# Fitting a minibinder to a Vibrio lipoprotein carrier

Look first at one phenylalanine, on a helix of the outer-membrane lipoprotein carrier protein from Vibrio vulnificus. This protein is our target, and side chains from three helices of our starting minibinder gather around that ring.

The target: NPQQELNQRLGMNDGFSANFNQTVTSPEGEVVMEGEGSVDIARPSLFRWSTSLPDENLLVSDGKTLWYYSPFIEQVSIYWQEQAVQQTPFVLLTRNQSSDWENYQITQDGNVFTLVPKAADSTQGQFQIDIDAKGIVHGFNVIEQDGQKGIFKFTDMKLGKPAAARFTFNIPEGVEVDDQRN

The starting binder: MSVLEEIKEFFREFSREHSSNVSPELLEEFLDIAEEYVKKGDLRQMFRKLFIAFIKENPDHINFFLGNFQYFLRVLLEEVLGDEFEYYFSRRR

Structure prediction before any mutation:
């Protein structure tokens, strides 16, 4: 049962930090962007995703509030986590609640789990998670409906909960605030 | 081709490549935003309005997709505007 196996593997570790490399390919398979950054996860609901190249951005959640910060445009967008991030790879890599998988058809090939949204009218593409039998995440892919693919590989993996301060965000002075919390 | 027309063509091409996330209505909003903020010479505010419009229609795609959109549009604008990019990007109106 791929759903049960994925949930079990995600539950084996209470968090991690890692560096990542990102590759984006066109629907035709050509590399159109490469990037890098870092990730911190403390399960079940805390994450920090920091892209350093090609452009800086930061996605942080303390389990209740979600901040998306772009230094380039000097803007932070703020959401309640539950309103904004139902089916993103960050939430899927962080959560271990089996009810979250009911919206996906899940298949498994070795350590690679493919998640396809069940809803015919979903704007979401497919997700693939590379997670081994010890519960260590090695990477993930986002495959958009048009065929564009984001490929993320983790390096320098450190198991264990990152420090709590990693999951907070202080809005810098002078930054435009787009507060979408209703 | 003018800066505005370059941006509009970028949005049309982007919409075709990402039709699941950029509805015809969202594309029209992108075009309207570009018209307003390119004429004002405030490209930073253009990016902000584009992000807000996109997120409203695609709350599930805050992360990876927005970063890619920002990058490709920035690269286009730097190429089209050259040395003038910083002037139009940092200018407030």
């Amino acid at each position: 049962n791929p759903q049960q196996e994925l949930n079990q593997r995600l539950g084996m570790n209470d968090g991690f930090s890692a560096n990542f490399n990102q590759t984006v390919t066109s629907p035709e398979g050509e590399v159109v962007m490469e990037g890098e950054g870092s990730v911190d996860i403390a399960r079940p609901s805390l994450f920090r995703w920091s892209t350093s190249l090609p452009d800086e951005n930061l996605l942080v959640s303390d389990g209740k509030t979600l901040w998306y910060y772009s230094p380039f445009i000097e803007q932070v967008s703020i959401y309640w986590q539950e309103q904004a991030v139902q089916q993103t790879p960050f939430v899927l890599l962080t959560r271990n609640q089996s009810s979250d998988w009911e919206n996906y058809q899940i298949t498994q090939d070795g350590n690679v789990f493919t998640l396809v949204p069940k809803a015919a009218d979903s704007t979401q593409g497919q997700f693939q998670i590379d997670i081994d039998a010890k519960g260590i995440v090695h990477g993930f892919n986002v495959i958009e409906q048009d065929g564009q693919k984001g490929i993320f590989k983790f390096t320098d993996m450190k198991l264990g909960k990152p420090a709590a301060a990693r999951f907070t965000f202080n809005i810098p002075e002078g930054v435009e605030v787009d507060d979408q919390r209703n | 081709m003018s800066v505005l027309e370059e941006i509009k063509e970028f949005f049309r091409e982007f919409s075709r490549e990402h039709s699941s996330n950029v509805s015809p209505e969202l594309l029209e909003e992108f075009l309207d935003i570009a018209e307003e903020y390119v004429k004002k010479g405030d490209l930073r505010q253009m990016f902000r309005k584009l992000f807000i419009a996109f997120i409203k229609e695609n709350p599930d795609h805050i992360n990876f997709f927005l970063g890619n959109f920002q990058y490709f549009l920035r690269v286009l604008l730097e190429e089209v505007l050259g040395d003038e990019f910083e002037y139009y990007f940092s200018r407030r109106r």

Every structure and binding effect here is computed, not measured. We change only the binder, comparing each mutant with the baseline, the best design so far.

## 1. F47M

Binder Phe47, in helix 3, rests against target Phe72 and Ile73. Methionine here is predicted to be tolerated. It touches the same pair, so a flexible hydrophobic chain apparently substitutes for the ring. The baseline stays.

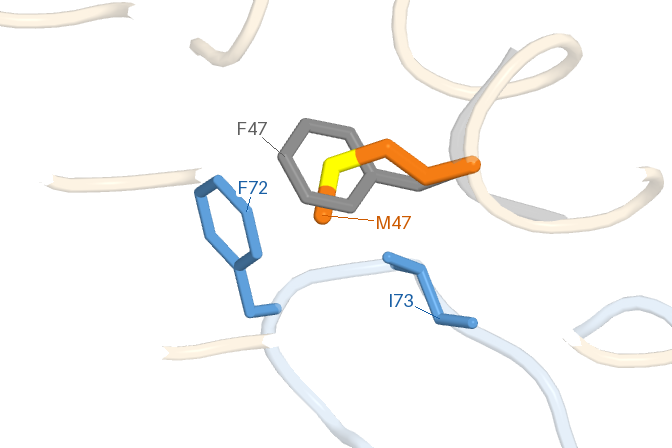
F47M beside target Phe72 and Ile73, with the old side chain gray, the new orange and target residues blue. Throughout, dashed lines are the polar contacts of just the one model drawn; the description keeps to bonds found in a majority of the models.

## 2. F47M/F51Q/F64P

Now we combine F47M with changes at Phe51, which touches target Tyr68 and Ile73, and helix 4's Phe64, which touches target Phe152. Predicted affinity increases, and all three enter the baseline.

The binder shifts: Gln51 hydrogen-bonds to target Ser70, and Pro64 meets target Gly150. Since F47M alone is neutral, the new polar bond or the compact proline probably helps, but we cannot separate them.

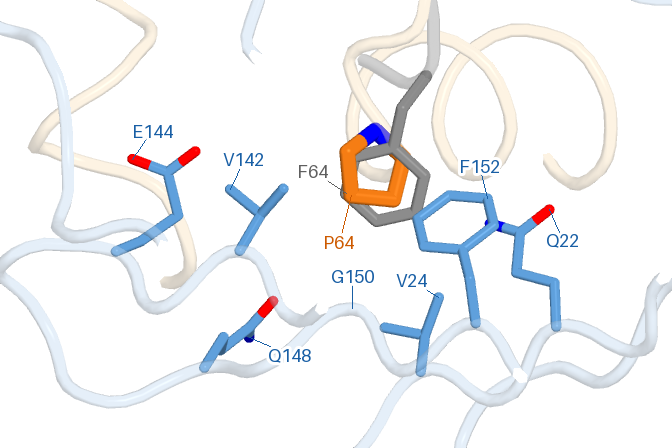
F64P near target Val142, Gly150 and Phe152.

## 3. R44K/N68V

Arg44, in helix 3, bonds to the target's Phe72 backbone, touches its Ile73 and pairs with its Glu74. Asn68, in helix 4, meets target Met33. The pair of changes is predicted to be advantageous, and we keep both.

Lys44 preserves the salt bridge, while Val68 touches target Val24 and Met33. Valine plausibly suits that greasy patch, although neither change is tested alone.

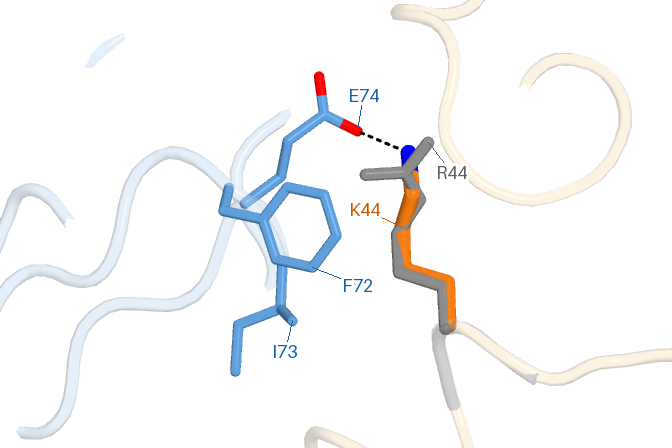
R44K beside target Phe72, Ile73 and Glu74.

## 4. Q51F/P59Y/H61F

Gln51 bonds to target Ser70. In the binder's loop, Pro59 touches target Gln87, while His61 meets target Leu59 and Tyr68 and bonds to its Tyr79. Predicted affinity decreases.

The new loop rings reach more of the target, but the hydrogen bonds to Ser70 and Tyr79 disappear, which may outweigh the added packing.

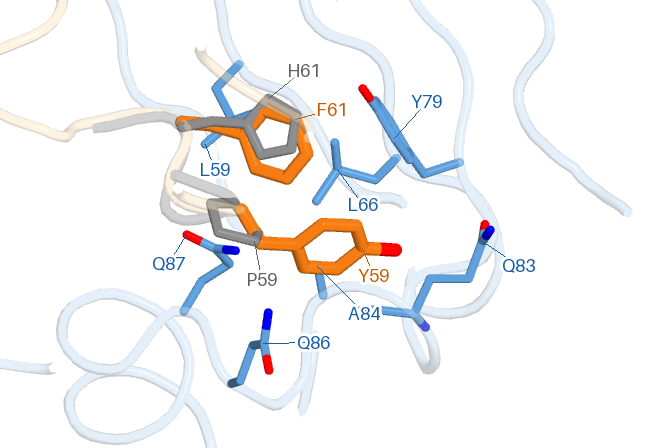
H61F and P59Y among target Leu59, Tyr79, Gln83 and Gln87.

## 5. Q51D

What if we change only Gln51, the partner of target Ser70 and Ile73? Aspartate is predicted to be damaging. It hardly reaches either, and is probably too short to sustain the hydrogen bond.

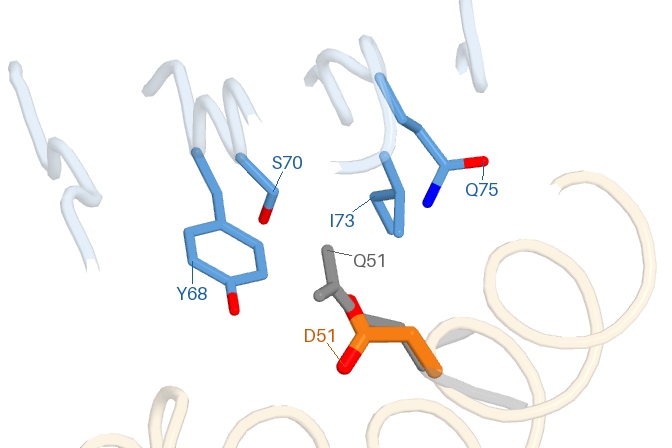
Q51D near target Tyr68, Ser70, Ile73 and Gln75.

## 6. H18F

His18, in a binder loop, hydrogen-bonds to target Gln148. With phenylalanine, predicted affinity holds steady. The ring still leans on Gln148, and new bonds from binder Ser20 to target Asp146 may offset the lost one.

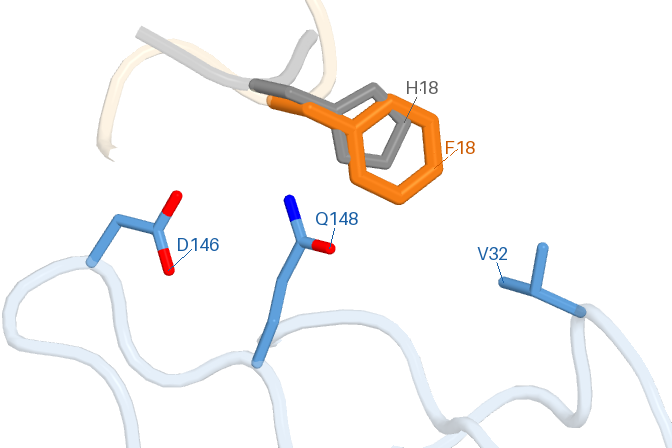
H18F beside target Asp146 and Gln148.

## 7. K44M/D60S/F65Q

Lys44 pairs with target Glu74, and loop residue Asp60 touches target Thr88 and Pro89. Helix 4's Phe65 lies against target Val24, Glu144, Gln148 and Lys149. The combination is predicted to be tolerated.

The salt bridge goes and Ser60 makes little contact, but Gln65 bonds to target Gln148, perhaps compensating.

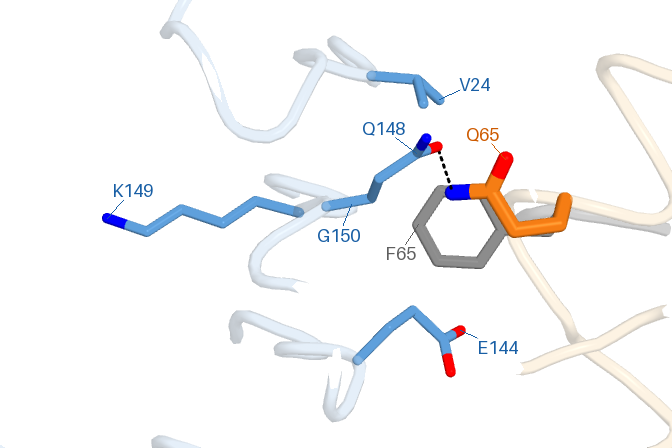
F65Q among target Val24, Glu144, Gln148 and Lys149.

## 8. N21E/F65G

Loop residue Asn21 hydrogen-bonds to target Glu144, which binder Phe65 also touches. Predicted affinity is essentially unchanged.

The binder repositions, and Gly65's backbone bonds to target Gln22. Glu21 sits near the like charge of target Glu144, and the contacts do not clearly explain why that carries no net cost.

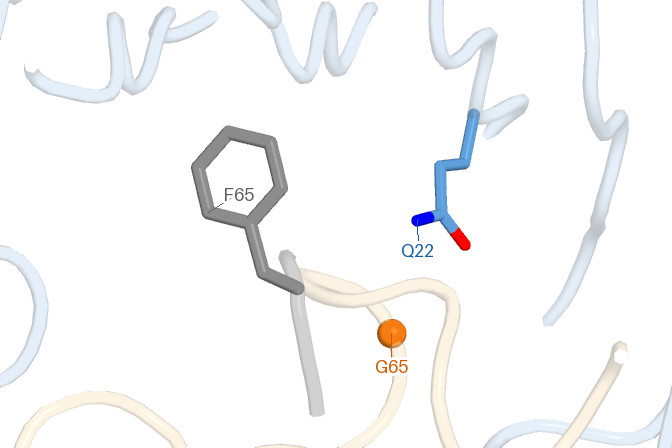
F65G near target Gln22, with the old binder laid onto the new pose.

## 9. E17H/H61V

Glu17, in helix 1, only grazes target Asp146 and Gln148, while His61 bonds to target Tyr79. Together, the changes are predicted to be tolerated. His17 stays peripheral. Val61 loses Tyr79 but keeps target Leu59 and Tyr68, which may be packing enough.

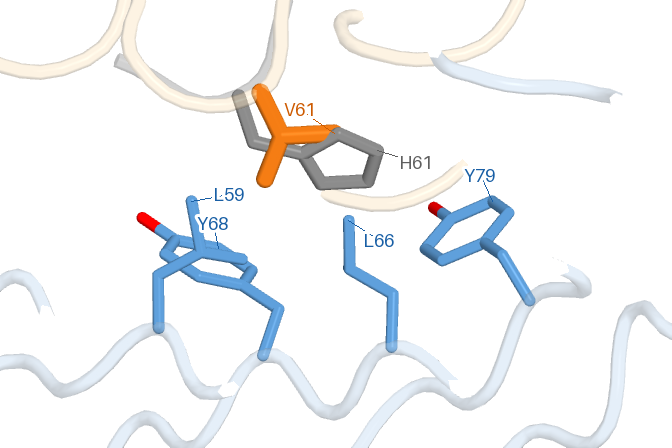
H61V among target Leu59, Tyr68 and Tyr79.

## 10. I55M/F65A

Ile55, in helix 3, touches target Tyr68, and Phe65 covers the patch around target Gln148. We see no appreciable change in predicted affinity. Met55 extends to target Tyr79 while Ala65 nearly loses contact, suggesting either compensation or a dispensable ring.

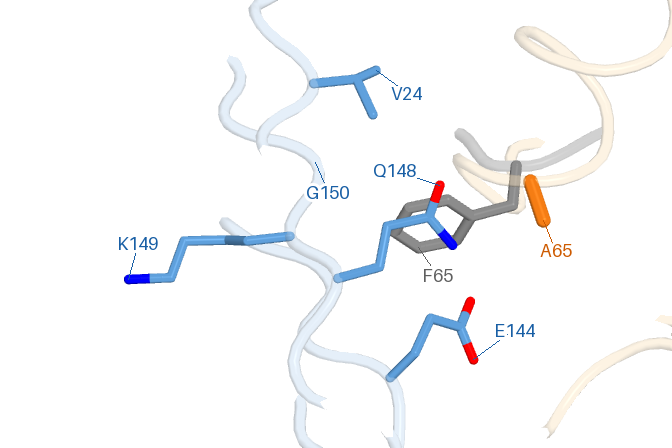
F65A near target Val24, Glu144 and Gln148.

## 11. R48T

From helix 3, Arg48 hydrogen-bonds to the target's backbone at Ile73 and Glu74, and touches its Gln75 and Glu176. With threonine, predicted affinity decreases. Of those partners, only Gln75 remains. The likely reason is reach: threonine cannot carry a hydrogen-bond donor as far as arginine does.

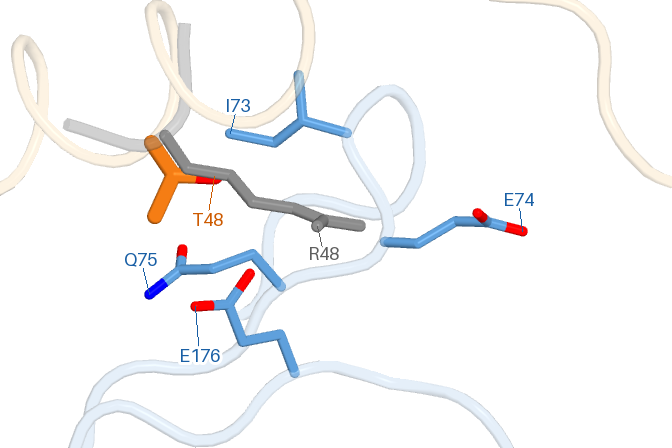
R48T beside target Ile73, Glu74, Gln75 and Glu176.

## 12. N21Q/H61V/F65A

Asn21 and Phe65 both contact target Glu144, and His61 bonds to target Tyr79. This mutant leaves predicted affinity about level. Gln21 keeps the Glu144 bond and Val61 retains target Leu59 and Tyr68, which seems sufficient even with Ala65 scarcely in contact.

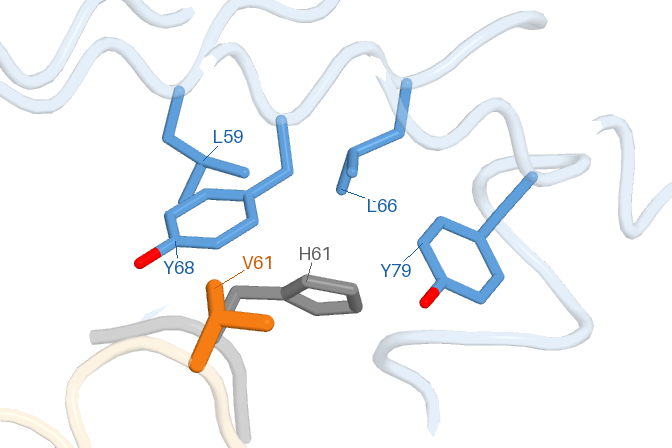
H61V near target Leu59, Leu66, Tyr68 and Tyr79.

## 13. H61E

Here His61 changes alone, in its seat against target Leu59, Tyr68 and Tyr79. Glutamate is predicted to be tolerated. It finds hydrogen bonds to target Thr88 and the Val85 backbone, which may accommodate its charge among hydrophobic neighbours.

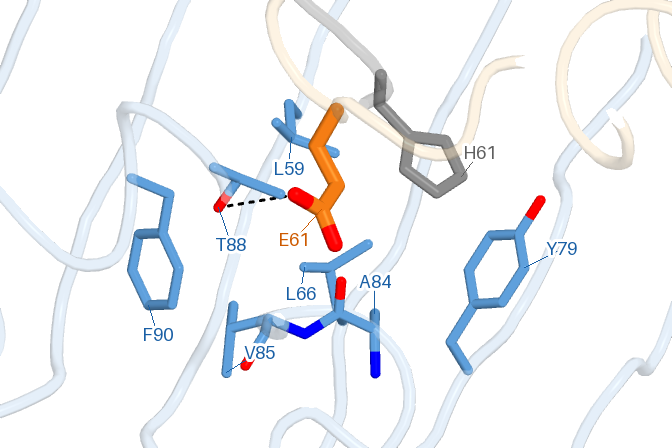
H61E among target Leu59, Leu66, Val85 and Thr88.

## 14. Q51E

We return to Gln51 and its bond to target Ser70. Predicted affinity hardly moves. Glu51 keeps that bond and adds one to target Gln75. Glutamate has aspartate's charge but glutamine's length, so reach appears to matter more than charge.

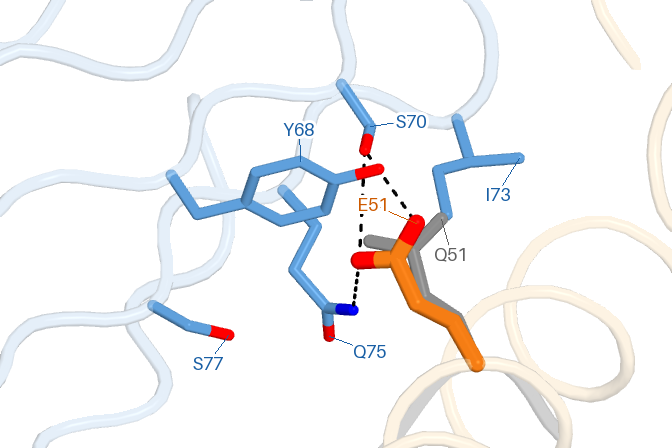
Q51E beside target Tyr68, Ser70 and Gln75.

## 15. F65A

Our baseline is still mutant 3, with Phe65 against target Val24, Glu144, Gln148 and Lys149. With alanine alone, predicted affinity increases slightly, and we carry it forward.

Ala65 merely brushes target Gln148, while binder Asn63 gains a bond to target Glu144. Removing a ring may ease this largely polar patch, though the benefit does not show in the earlier combinations.

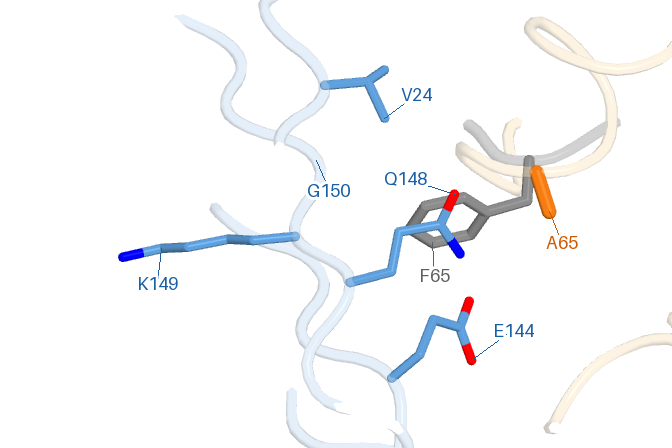
F65A beside target Glu144, Gln148 and Lys149.

## 16. I52R/K56R/H61A

In helix 3, Ile52 touches target Gln75 and Asp178, while Lys56 has no consistent partner. His61 meets target Leu59, Tyr68 and Tyr79. The trio is predicted to be damaging.

Arg52 forms a salt bridge with target Asp178, Arg56 stays unengaged, and Ala61 touches only target Phe90. Lost loop packing is a plausible cause, but no change is isolated.

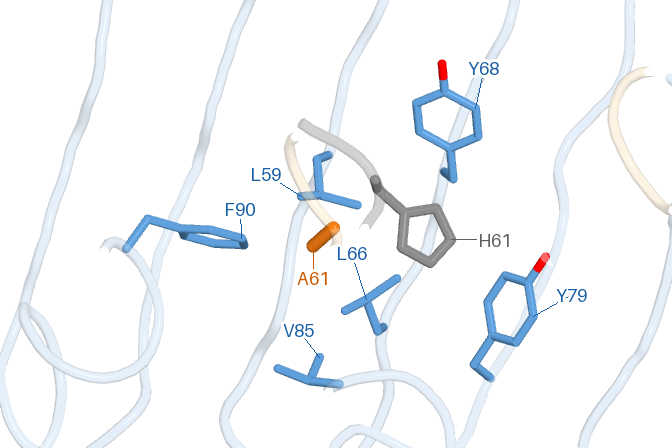
H61A among target Leu59, Tyr68, Tyr79 and Phe90.

## What this target wants

The best design is mutant 15, carrying R44K/F47M/F51Q/F64P/F65A/N68V, with predicted affinity far above the start.

Its sequence: MSVLEEIKEFFREFSREHSSNVSPELLEEFLDIAEEYVKKGDLKQMMRKLQIAFIKENPDHINPALGVFQYFLRVLLEEVLGDEFEYYFSRRR

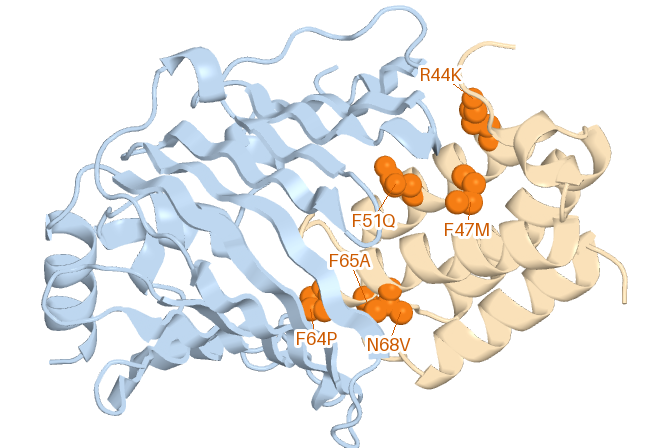
The final complex, with the target pale blue, the binder pale orange and side chains that differ from the start as orange spheres.

The predictions most clearly favor long polar side chains on binder helix 3: arginine at 48 to reach the target's backbone, and glutamine or glutamate at 51 to reach target Ser70. Beside them, a hydrophobic residue at binder position 47 covers target Phe72 and Ile73.

On helix 4, they favor compact Pro64 and Val68 near target Val24, though each is supported only in combination, and slightly prefer alanine at 65. Binder position 61 accepts histidine, valine or glutamate, all touching target Leu59.

They argue against shortening binder positions 48 and 51, and against assuming that extra aromatic rings or a new salt bridge will repay the loss of existing hydrogen bonds and packing.